Interviewer: What is the target, and where does the binder sit?

Designer: It is a PRD domain-containing protein from Pasteurellaceae, possibly just one domain of it. The binder, a nanobody, is modelled against several helices and adjoining loop residues, a surface mixing hydrophobic, polar and charged side chains. All structures and binding effects here are computed, with no experimental confirmation.

Interviewer: The target sequence is: MDIQSHLKMLQVRKLIDEQIVEIVFNAQDHLAQHWHVDVNTMQVQTLLVHLANALGRIKRQHCASPLHKDFQIKIQSAVCFPVVSAMHQDILDLIPFPIPDNEQTYFLANYYSLLLDQPDILKKCN

The starting nanobody is: QVQLQESGGGLVQAGGSLRLSCAASGRTDSLKSIGWFRQAPGKEREFVTAIIWSDGSTNYADSVKGRFTISRDNAKNTAYLQMNSLKPEDTAVYYCAGLLGLLSRDENDYNYWGQGTQVTVSS

Structure prediction before any mutation:
């Protein structure tokens, strides 16, 4: 199922709204254009769906439990973390409402996983 | 695509133990984690636990922490849920779910689902 159809289904189920759909497409475009991510992979589509679902939960005032501290430290200690952090901040800047710290730990994990899946991104970011 | 098949459900007395298996087949090289969810009669499906394939990192719902243990055997593409000290409130259909991301407690993030296996805990 492509991202457009998936987001529409979540919208019909009232899990996300039109604002979130727009944010997710803007995030996809930014990842492709600025970070040179191949956004057509299933892993990136899953990341974008997670972003949509997380934003929906946040608007319903549900906060996920944080990622386990040891895994957060692993991500923060990675050589690629400056790029992970920069991607994260870029996408946060597209979101017009505050994101709880606990939810941000999962966002960071997703960008970390993305860079492991597409390591050539690191070569293009001089 | 990925197929998930649960096994190991059944009837057990309170205080007993049961081990569920989730065998993954198909294009499993893309799976990053396996989760377990459960749905009791008349209730919403809820997160139980999840494990990351690559490093074995785990996450547990508070209601099962200390009693349930998730593990994996990467060579067999199988995740296991060891359920100890079972209580009548653990009675549910247990679903295995596959995720292309590292971890999530949100069922709506999961890409693949098994058919479910019934666990019944009698008093």
């Amino acid at each position: 199922m492509d991202i457009q159809s998936h987001l529409k289904m979540l919208q019909v189920r009232k899990l996300i709204d039109e604002q979130i759909v727009e944010i997710v497409f803007n995030a996809q475009d930014h990842l492709a254009q600025h970070w040179h991510v191949d956004v057509n992979t299933m892993q990136v589509q899953t990341l974008l769906v997670h972003l949509a679902n997380a934003l929906g939960r946040i608007k319903r005032q549900h906060c996920a439990s944080p990622l386990h501290k040891d895994f957060q430290i692993k991500i923060q200690s990675a050589v690629c973390f400056p790029v992970v952090s920069a991607m994260h901040q870029d996408i946060l800047d597209l979101i017009p409402f505050p994101i709880p710290d606990n939810e941000q730990t999962y966002f960071l994990a997703n960008y970390y996983s993305l860079l492991l899946d597409q390591p050539d991104i690191l070569k293009k970011c001089n | 695509q990925v197929q998930l098949q649960e096994s190991g459900g059944g009837l057990v007395q309170a205080g007993g133990s049961l081990r569920l298996s989730c065998a993954a087949s198909g294009r499993t090289d893309s799976l990053k984690s396996i989760g377990w969810f459960r749905q009791a009669p008349g209730k919403e499906r809820e997160f139980v636990t999840a494990i990351i394939w690559s490093d074995g990192s785990t996450n547990y719902a508070d209601s099962v922490k200390g009693r349930f243990t998730i593990s994996r055997d990467n060579a067999k593409n199988t995740a296991y849920l060891q359920m100890n000290s079972l209580k009548p409130e653990d009675t549910a259909v247990y679903y295995c779910a596959g995720l292309l991301g590292l971890l999530s407690r949100d069922e709506n993030d999961y890409n693949y689902w098994g058919q479910g296996t019934q666990v019944t805990v009698s008093s």

Numbering runs sequentially along each chain, without an antibody scheme. The first mutation is Leu102Phe, in the binder's CDR3 loop, where leucine rests against target Phe71, Ala109 and Ser113. If I drop it, am I missing a better binder?

Designer: No, it is predicted to bind about the same. Phenylalanine still meets target Phe71 and Ser113 but trades Ala109 for the target's Tyr112, so the extra bulk seems only to shift the contact. The starting design remains the current lead.

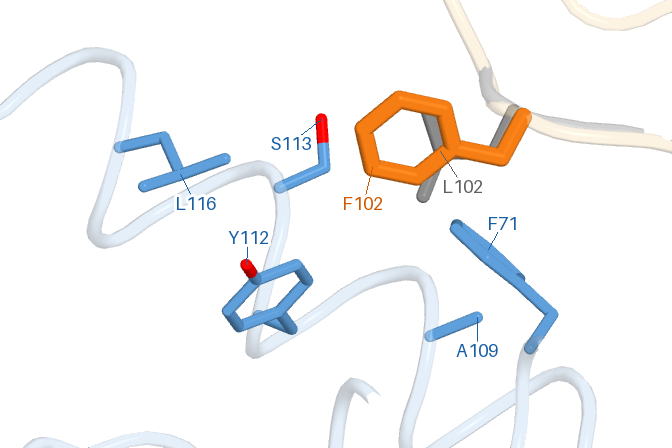
Leu102Phe, with the old side chain in gray, the new in orange, and target residues including Phe71, Ala109, Tyr112 and Ser113 in blue. Each close-up shows one of several predicted models, with close polar atoms joined by dashes; a bond that most other predictions lack is treated as absent in the text.

Interviewer: The binder's own Tyr112, in CDR3, just grazes target Met42. How does Tyr112Val affect the favourability of binding?

Designer: It goes down sharply in the prediction. Valine makes no consistent target contact. Losing so light a touch hardly explains the drop; perhaps the tyrosine also supports the loop's shape.

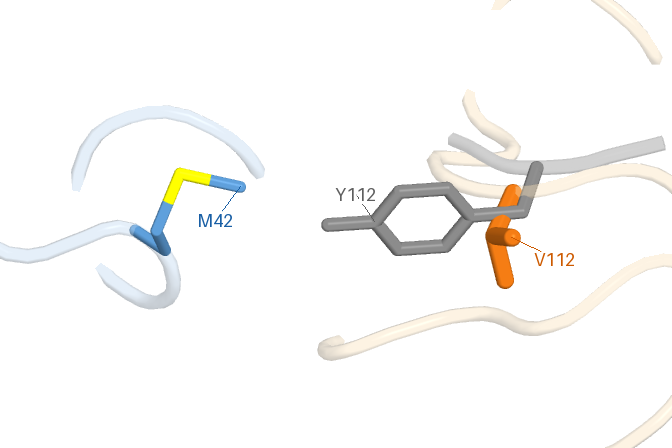
Tyr112Val beside target Met42.

Interviewer: Binder Ser57, in CDR2, brushes target Phe71, as binder Tyr112 does Met42. True or false: Ser57Val+Tyr112Gln would cost some binding.

Designer: True, much of the predicted binding is lost, and the nanobody cannot be placed reliably. Replacing the tyrosine is again a suspect, but the two mutations' effects cannot be separated.

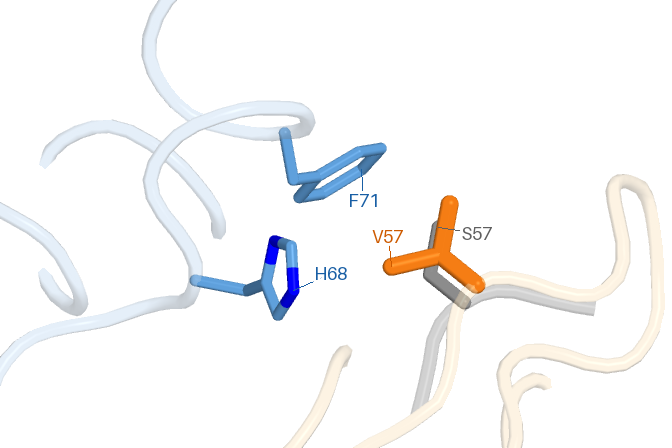
Ser57Val with target His68 and Phe71.

Interviewer: In CDR3, Leu100 lies against target Met42 and Thr46, and Leu102 against Phe71, Ala109 and Ser113. Say we introduce Leu100Phe+Leu102Pro. Gain, loss, or no real change?

Designer: A predicted gain, and this design becomes the current lead. Phe100 keeps the same partners, Pro102 sits against target Ala109, Asn110 and Ser113, and binder Asp109 gains a hydrogen bond to target His50. Proline restricts the backbone and might hold the loop in a suitable shape, though this design alone cannot credit either mutation.

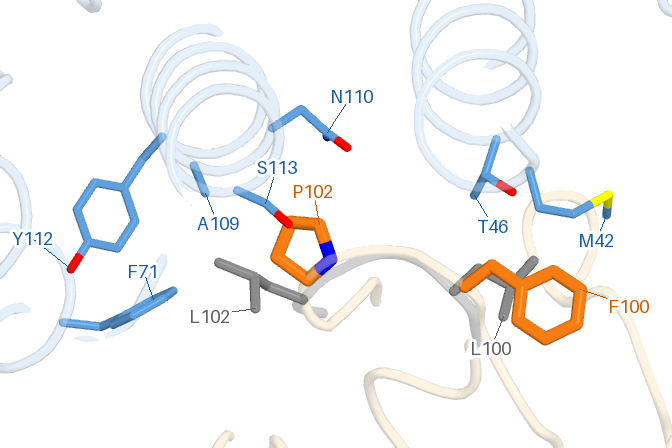
Leu100Phe+Leu102Pro with target residues including Met42, Thr46, Ala109, Asn110 and Ser113.

Interviewer: In that lead's CDR3, Leu103 lightly touches target Leu67 and Tyr106, and Asn111 just reaches target Thr46. Can Leu103Met+Asn111Gly be regarded as beneficial?

Designer: No, it is predicted to be very detrimental. Methionine keeps the same faint contacts, while glycine has no stable partner. Glycine may also loosen the loop, but either mutation could be responsible.

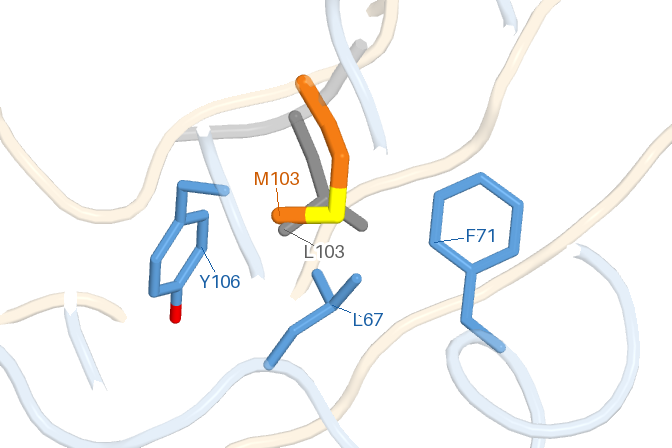
Leu103Met with target Leu67, Phe71 and Tyr106.

Interviewer: Ser104 in CDR3 makes marginal contact with target His50. Does Ser104Asp lose or gain affinity relative to the current lead?

Designer: It loses a great deal of predicted affinity, and no dependable binding arrangement emerges. One possibility is that this spot accommodates a small neutral hydroxyl but leaves a carboxylate short of room or water.

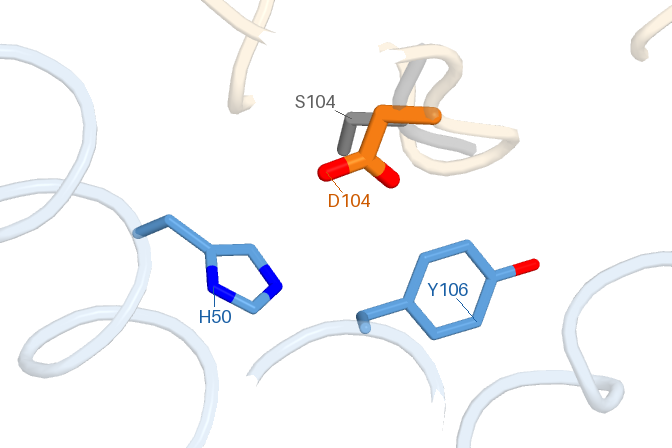
Ser104Asp with target His50 and Tyr106.

Interviewer: Asp55 in CDR2 forms a salt bridge with target Lys74. If I drop Asp55Asn, am I missing a better binder?

Designer: No, drop it; computed binding declines steeply. Asparagine only skims target Phe71 and Lys74, and binder Asp106 loses its packing against target Arg57. Since asparagine is nearly the same size as aspartate, the missing charge is the likely cause.

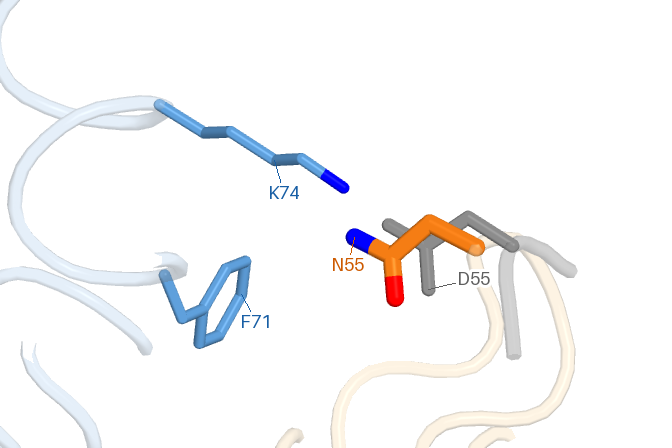
Asp55Asn with target Phe71 and Lys74.

Interviewer: Binder Pro102 nestles against target Ala109, Asn110 and Ser113. What does Pro102Arg do to the favourability of binding?

Designer: It falls a long way in the prediction, leaving the complex uncertain. Leucine, phenylalanine and proline are all accommodated here, which suggests that this patch prefers a nonpolar side chain to a long, charged one.

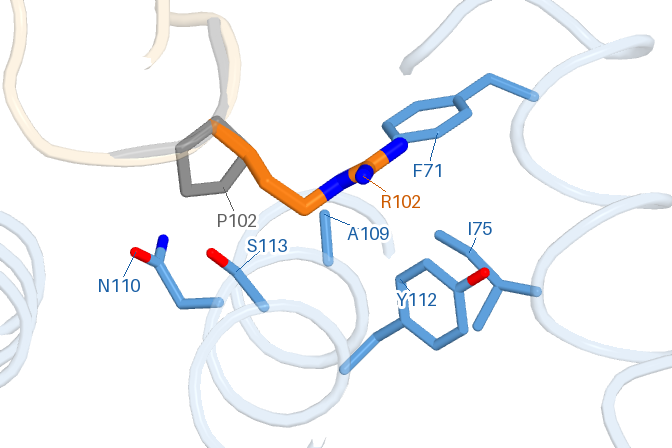
Pro102Arg laid onto the earlier design's pose, with target residues including Phe71, Ala109, Asn110 and Ser113.

Interviewer: Binder Phe100 leans on target Met42 and Thr46. True or false: restoring leucine with Phe100Leu would cost some binding.

Designer: False; it gains predicted binding and becomes the current lead. Leucine touches the same two residues, so the contacts don't explain the gain, though its branched shape may fit better than a ring. Leu102Pro is now the only difference from the start, which shows that proline is favoured on its own.

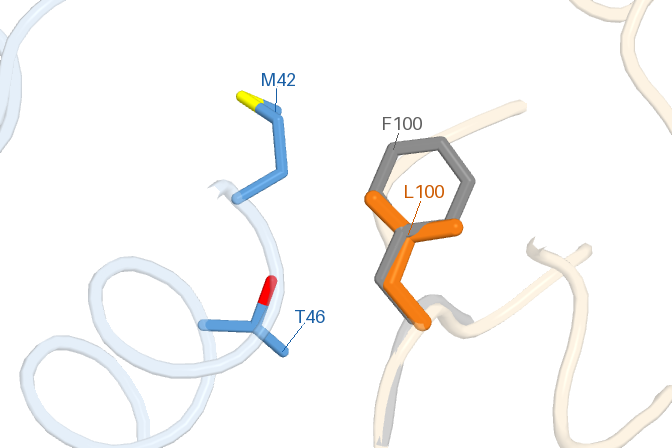
Phe100Leu with target Met42 and Thr46.

Interviewer: In this lead, binder Asn111 hydrogen-bonds to target Thr46. Say we introduce Asn111Asp. Gain, loss, or no real change?

Designer: A large predicted loss, with no trustworthy placement of the binder. Asparagine's side chain can donate a hydrogen bond, whereas charged aspartate can only accept one. That difference, or the cost of an unpaired charge, may be the reason.

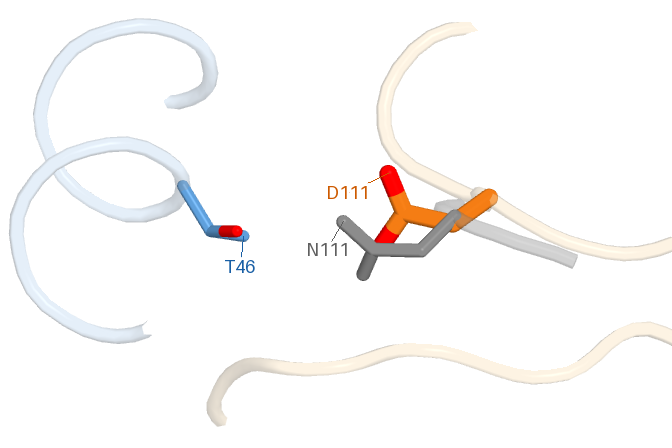
Asn111Asp beside target Thr46.

Interviewer: Binder Asp55 and Asp106 form salt bridges with target Lys74 and Arg57, respectively. Is Asp55Val+Asp106Asn beneficial for engaging the target?

Designer: No, it is expected to be highly detrimental, and the binding geometry is unresolved. Both bridges lose their negative partner. Neutralising position 55 is already costly by itself, so the share due to Asp106Asn is unknown.

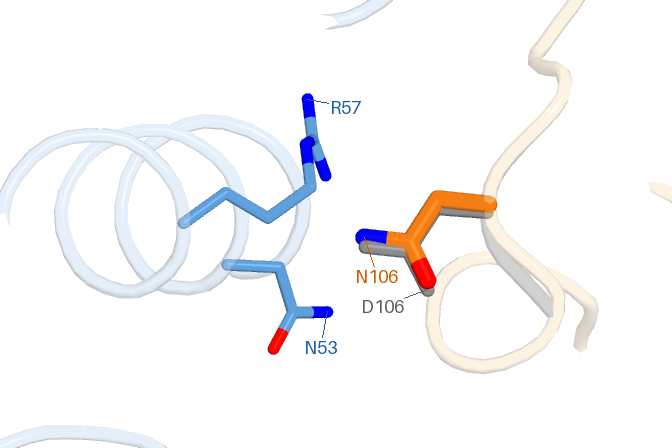
Asp106Asn laid onto the earlier design's pose, with target Asn53 and Arg57.

Interviewer: Binder Leu100 covers target Met42 and Thr46. Does Leu100Gly lose or gain affinity against the current lead?

Designer: It loses much of its predicted affinity. Glycine scarcely reaches target Met42, Gln43 and Thr46, and although binder Leu99 now packs against Thr46, that doesn't compensate. The patch seems to need a hydrophobic side chain of moderate size, with leucine ahead of both phenylalanine and glycine.

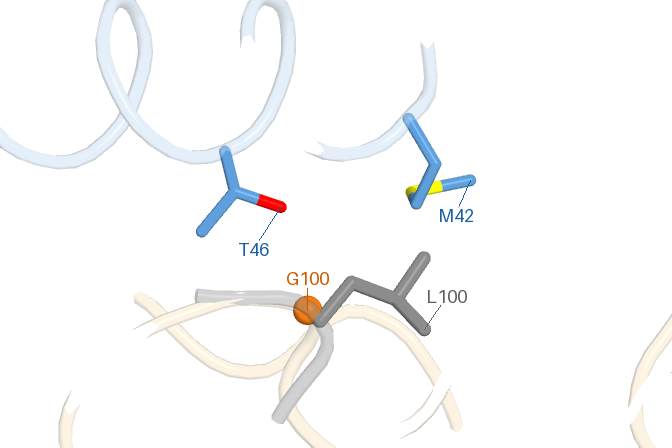
Leu100Gly with target Met42 and Thr46.

Interviewer: Asp109 in CDR3 lies against target His50 and hydrogen-bonds to target Asn53. Would leaving out Asp109Leu mean missing a better binder?

Designer: No, leave it out; modelled binding is far weaker, and the new contacts are too uncertain to describe. Leucine's side chain cannot hydrogen-bond, so it probably leaves this polar patch unsatisfied.

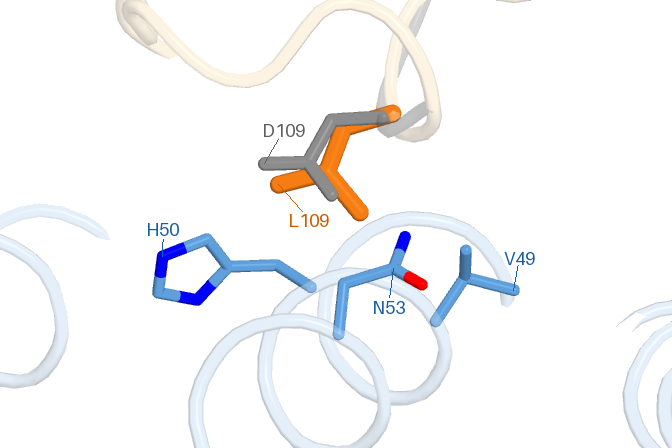
Asp109Leu laid onto the earlier design's pose, with target Val49, His50 and Asn53.

Interviewer: Arg105 in CDR3 rests on Ser65, in a target loop. How does Arg105Glu affect the favourability of binding?

Designer: It goes up in the prediction, making this the current lead. Glutamate keeps the packing and adds hydrogen bonds to both the side chain and backbone of Ser65, plausibly because a carboxylate can accept bonds where arginine's side chain only donates. CDR2 also gains contacts: Asp55 and Ser57 settle against target Phe71, and Asn59 hydrogen-bonds to the backbone of target Pro66.

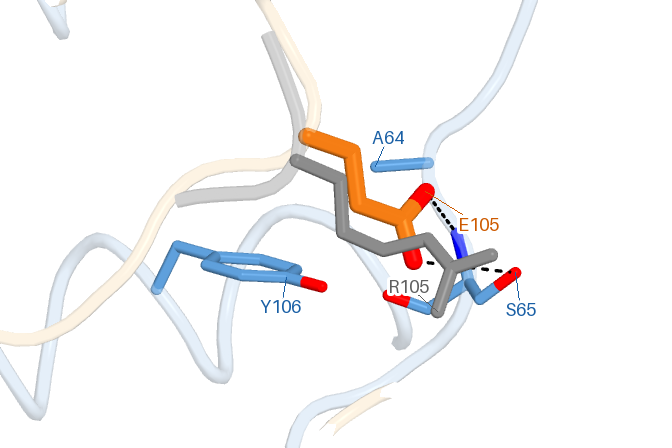
Arg105Glu with target Ala64, Ser65 and Tyr106.

Interviewer: Gly101 in CDR3 makes glancing contact with target Thr46 and Asn110. True or false: Gly101Pro would cost some binding.

Designer: True, the predicted loss is large, and no convincing complex emerges. Glycine can adopt backbone angles forbidden to proline, and the loop may need them here. A proline that suits one position need not suit its neighbour.

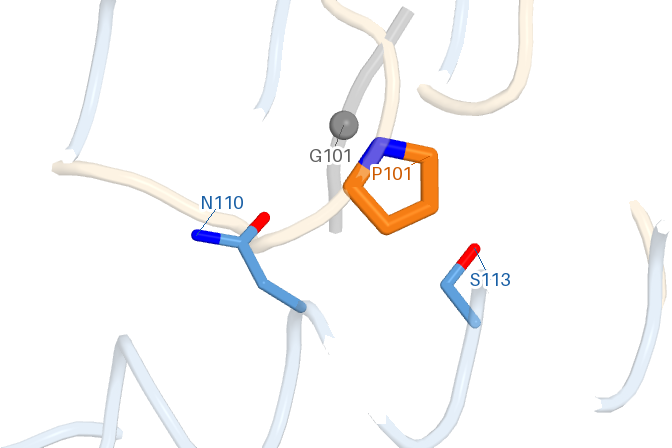
Gly101Pro with target Asn110 and Ser113.

Interviewer: Asp106 in CDR3 makes a salt bridge with target Arg57. Say we introduce Asp106Leu. Gain, loss, or no real change?

Designer: A heavy loss in computed binding, with the binder's position left in doubt. Leucine offers arginine no countercharge, and this single mutation suggests that the bridge matters in its own right.

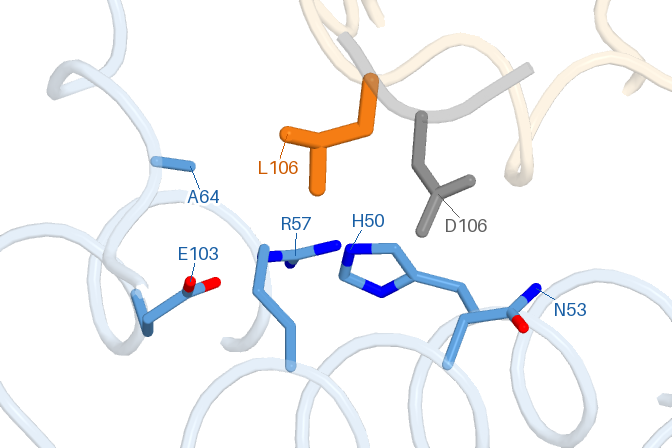
Asp106Leu with target residues including His50, Asn53 and Arg57.

Interviewer: Which design is best overall?

Designer: The one carrying Leu102Pro+Arg105Glu. It is predicted to bind far better than the start, and its interface is modelled with confidence.

Its sequence is: QVQLQESGGGLVQAGGSLRLSCAASGRTDSLKSIGWFRQAPGKEREFVTAIIWSDGSTNYADSVKGRFTISRDNAKNTAYLQMNSLKPEDTAVYYCAGLLGPLSEDENDYNYWGQGTQVTVSS

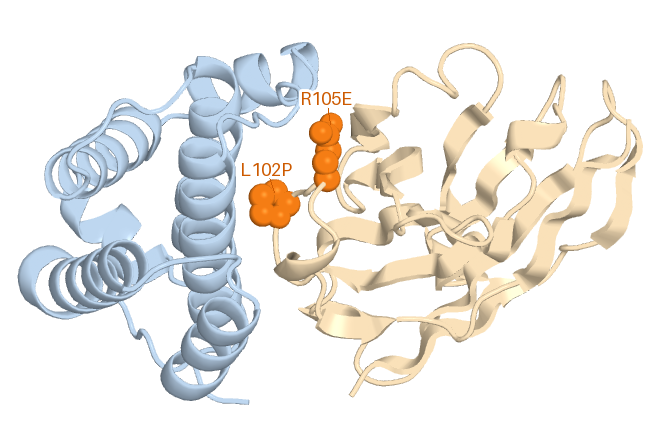
The final complex, with the target in pale blue, the binder in pale orange, and the Leu102Pro and Arg105Glu side chains as orange spheres.

Interviewer: So what does this target want from a binder?

Designer: The predictions favour compact nonpolar contacts from CDR3: leucine at 100 against target Met42 and Thr46, and proline at 102 against target Phe71, Ala109, Asn110 and Ser113. Binder Ile52 on target Phe71 and binder Leu103 on target Leu67 add packing, though neither is tested alone.

They also favour polar groups with specific partners. Binder Asp55 and Asp106 pair with target Lys74 and Arg57. Binder Glu105 hydrogen-bonds to target Ser65, Asp109 to target His50 and Asn53, and Asn111 to target Thr46. Binder Lys32 bridges to target Asp117, and Asn59 bonds to target Pro66, His68 and Tyr106, but the importance of those two positions is untested.

The predictions argue against removing the aspartates at binder positions 55, 106 and 109, and equally against adding aspartate at 104 or 111, so negative charge appears useful only where a suitable partner awaits it. They favour keeping binder Gly101 and Tyr112 despite their faint contacts, and avoiding arginine at 102 and either glycine or phenylalanine at 100.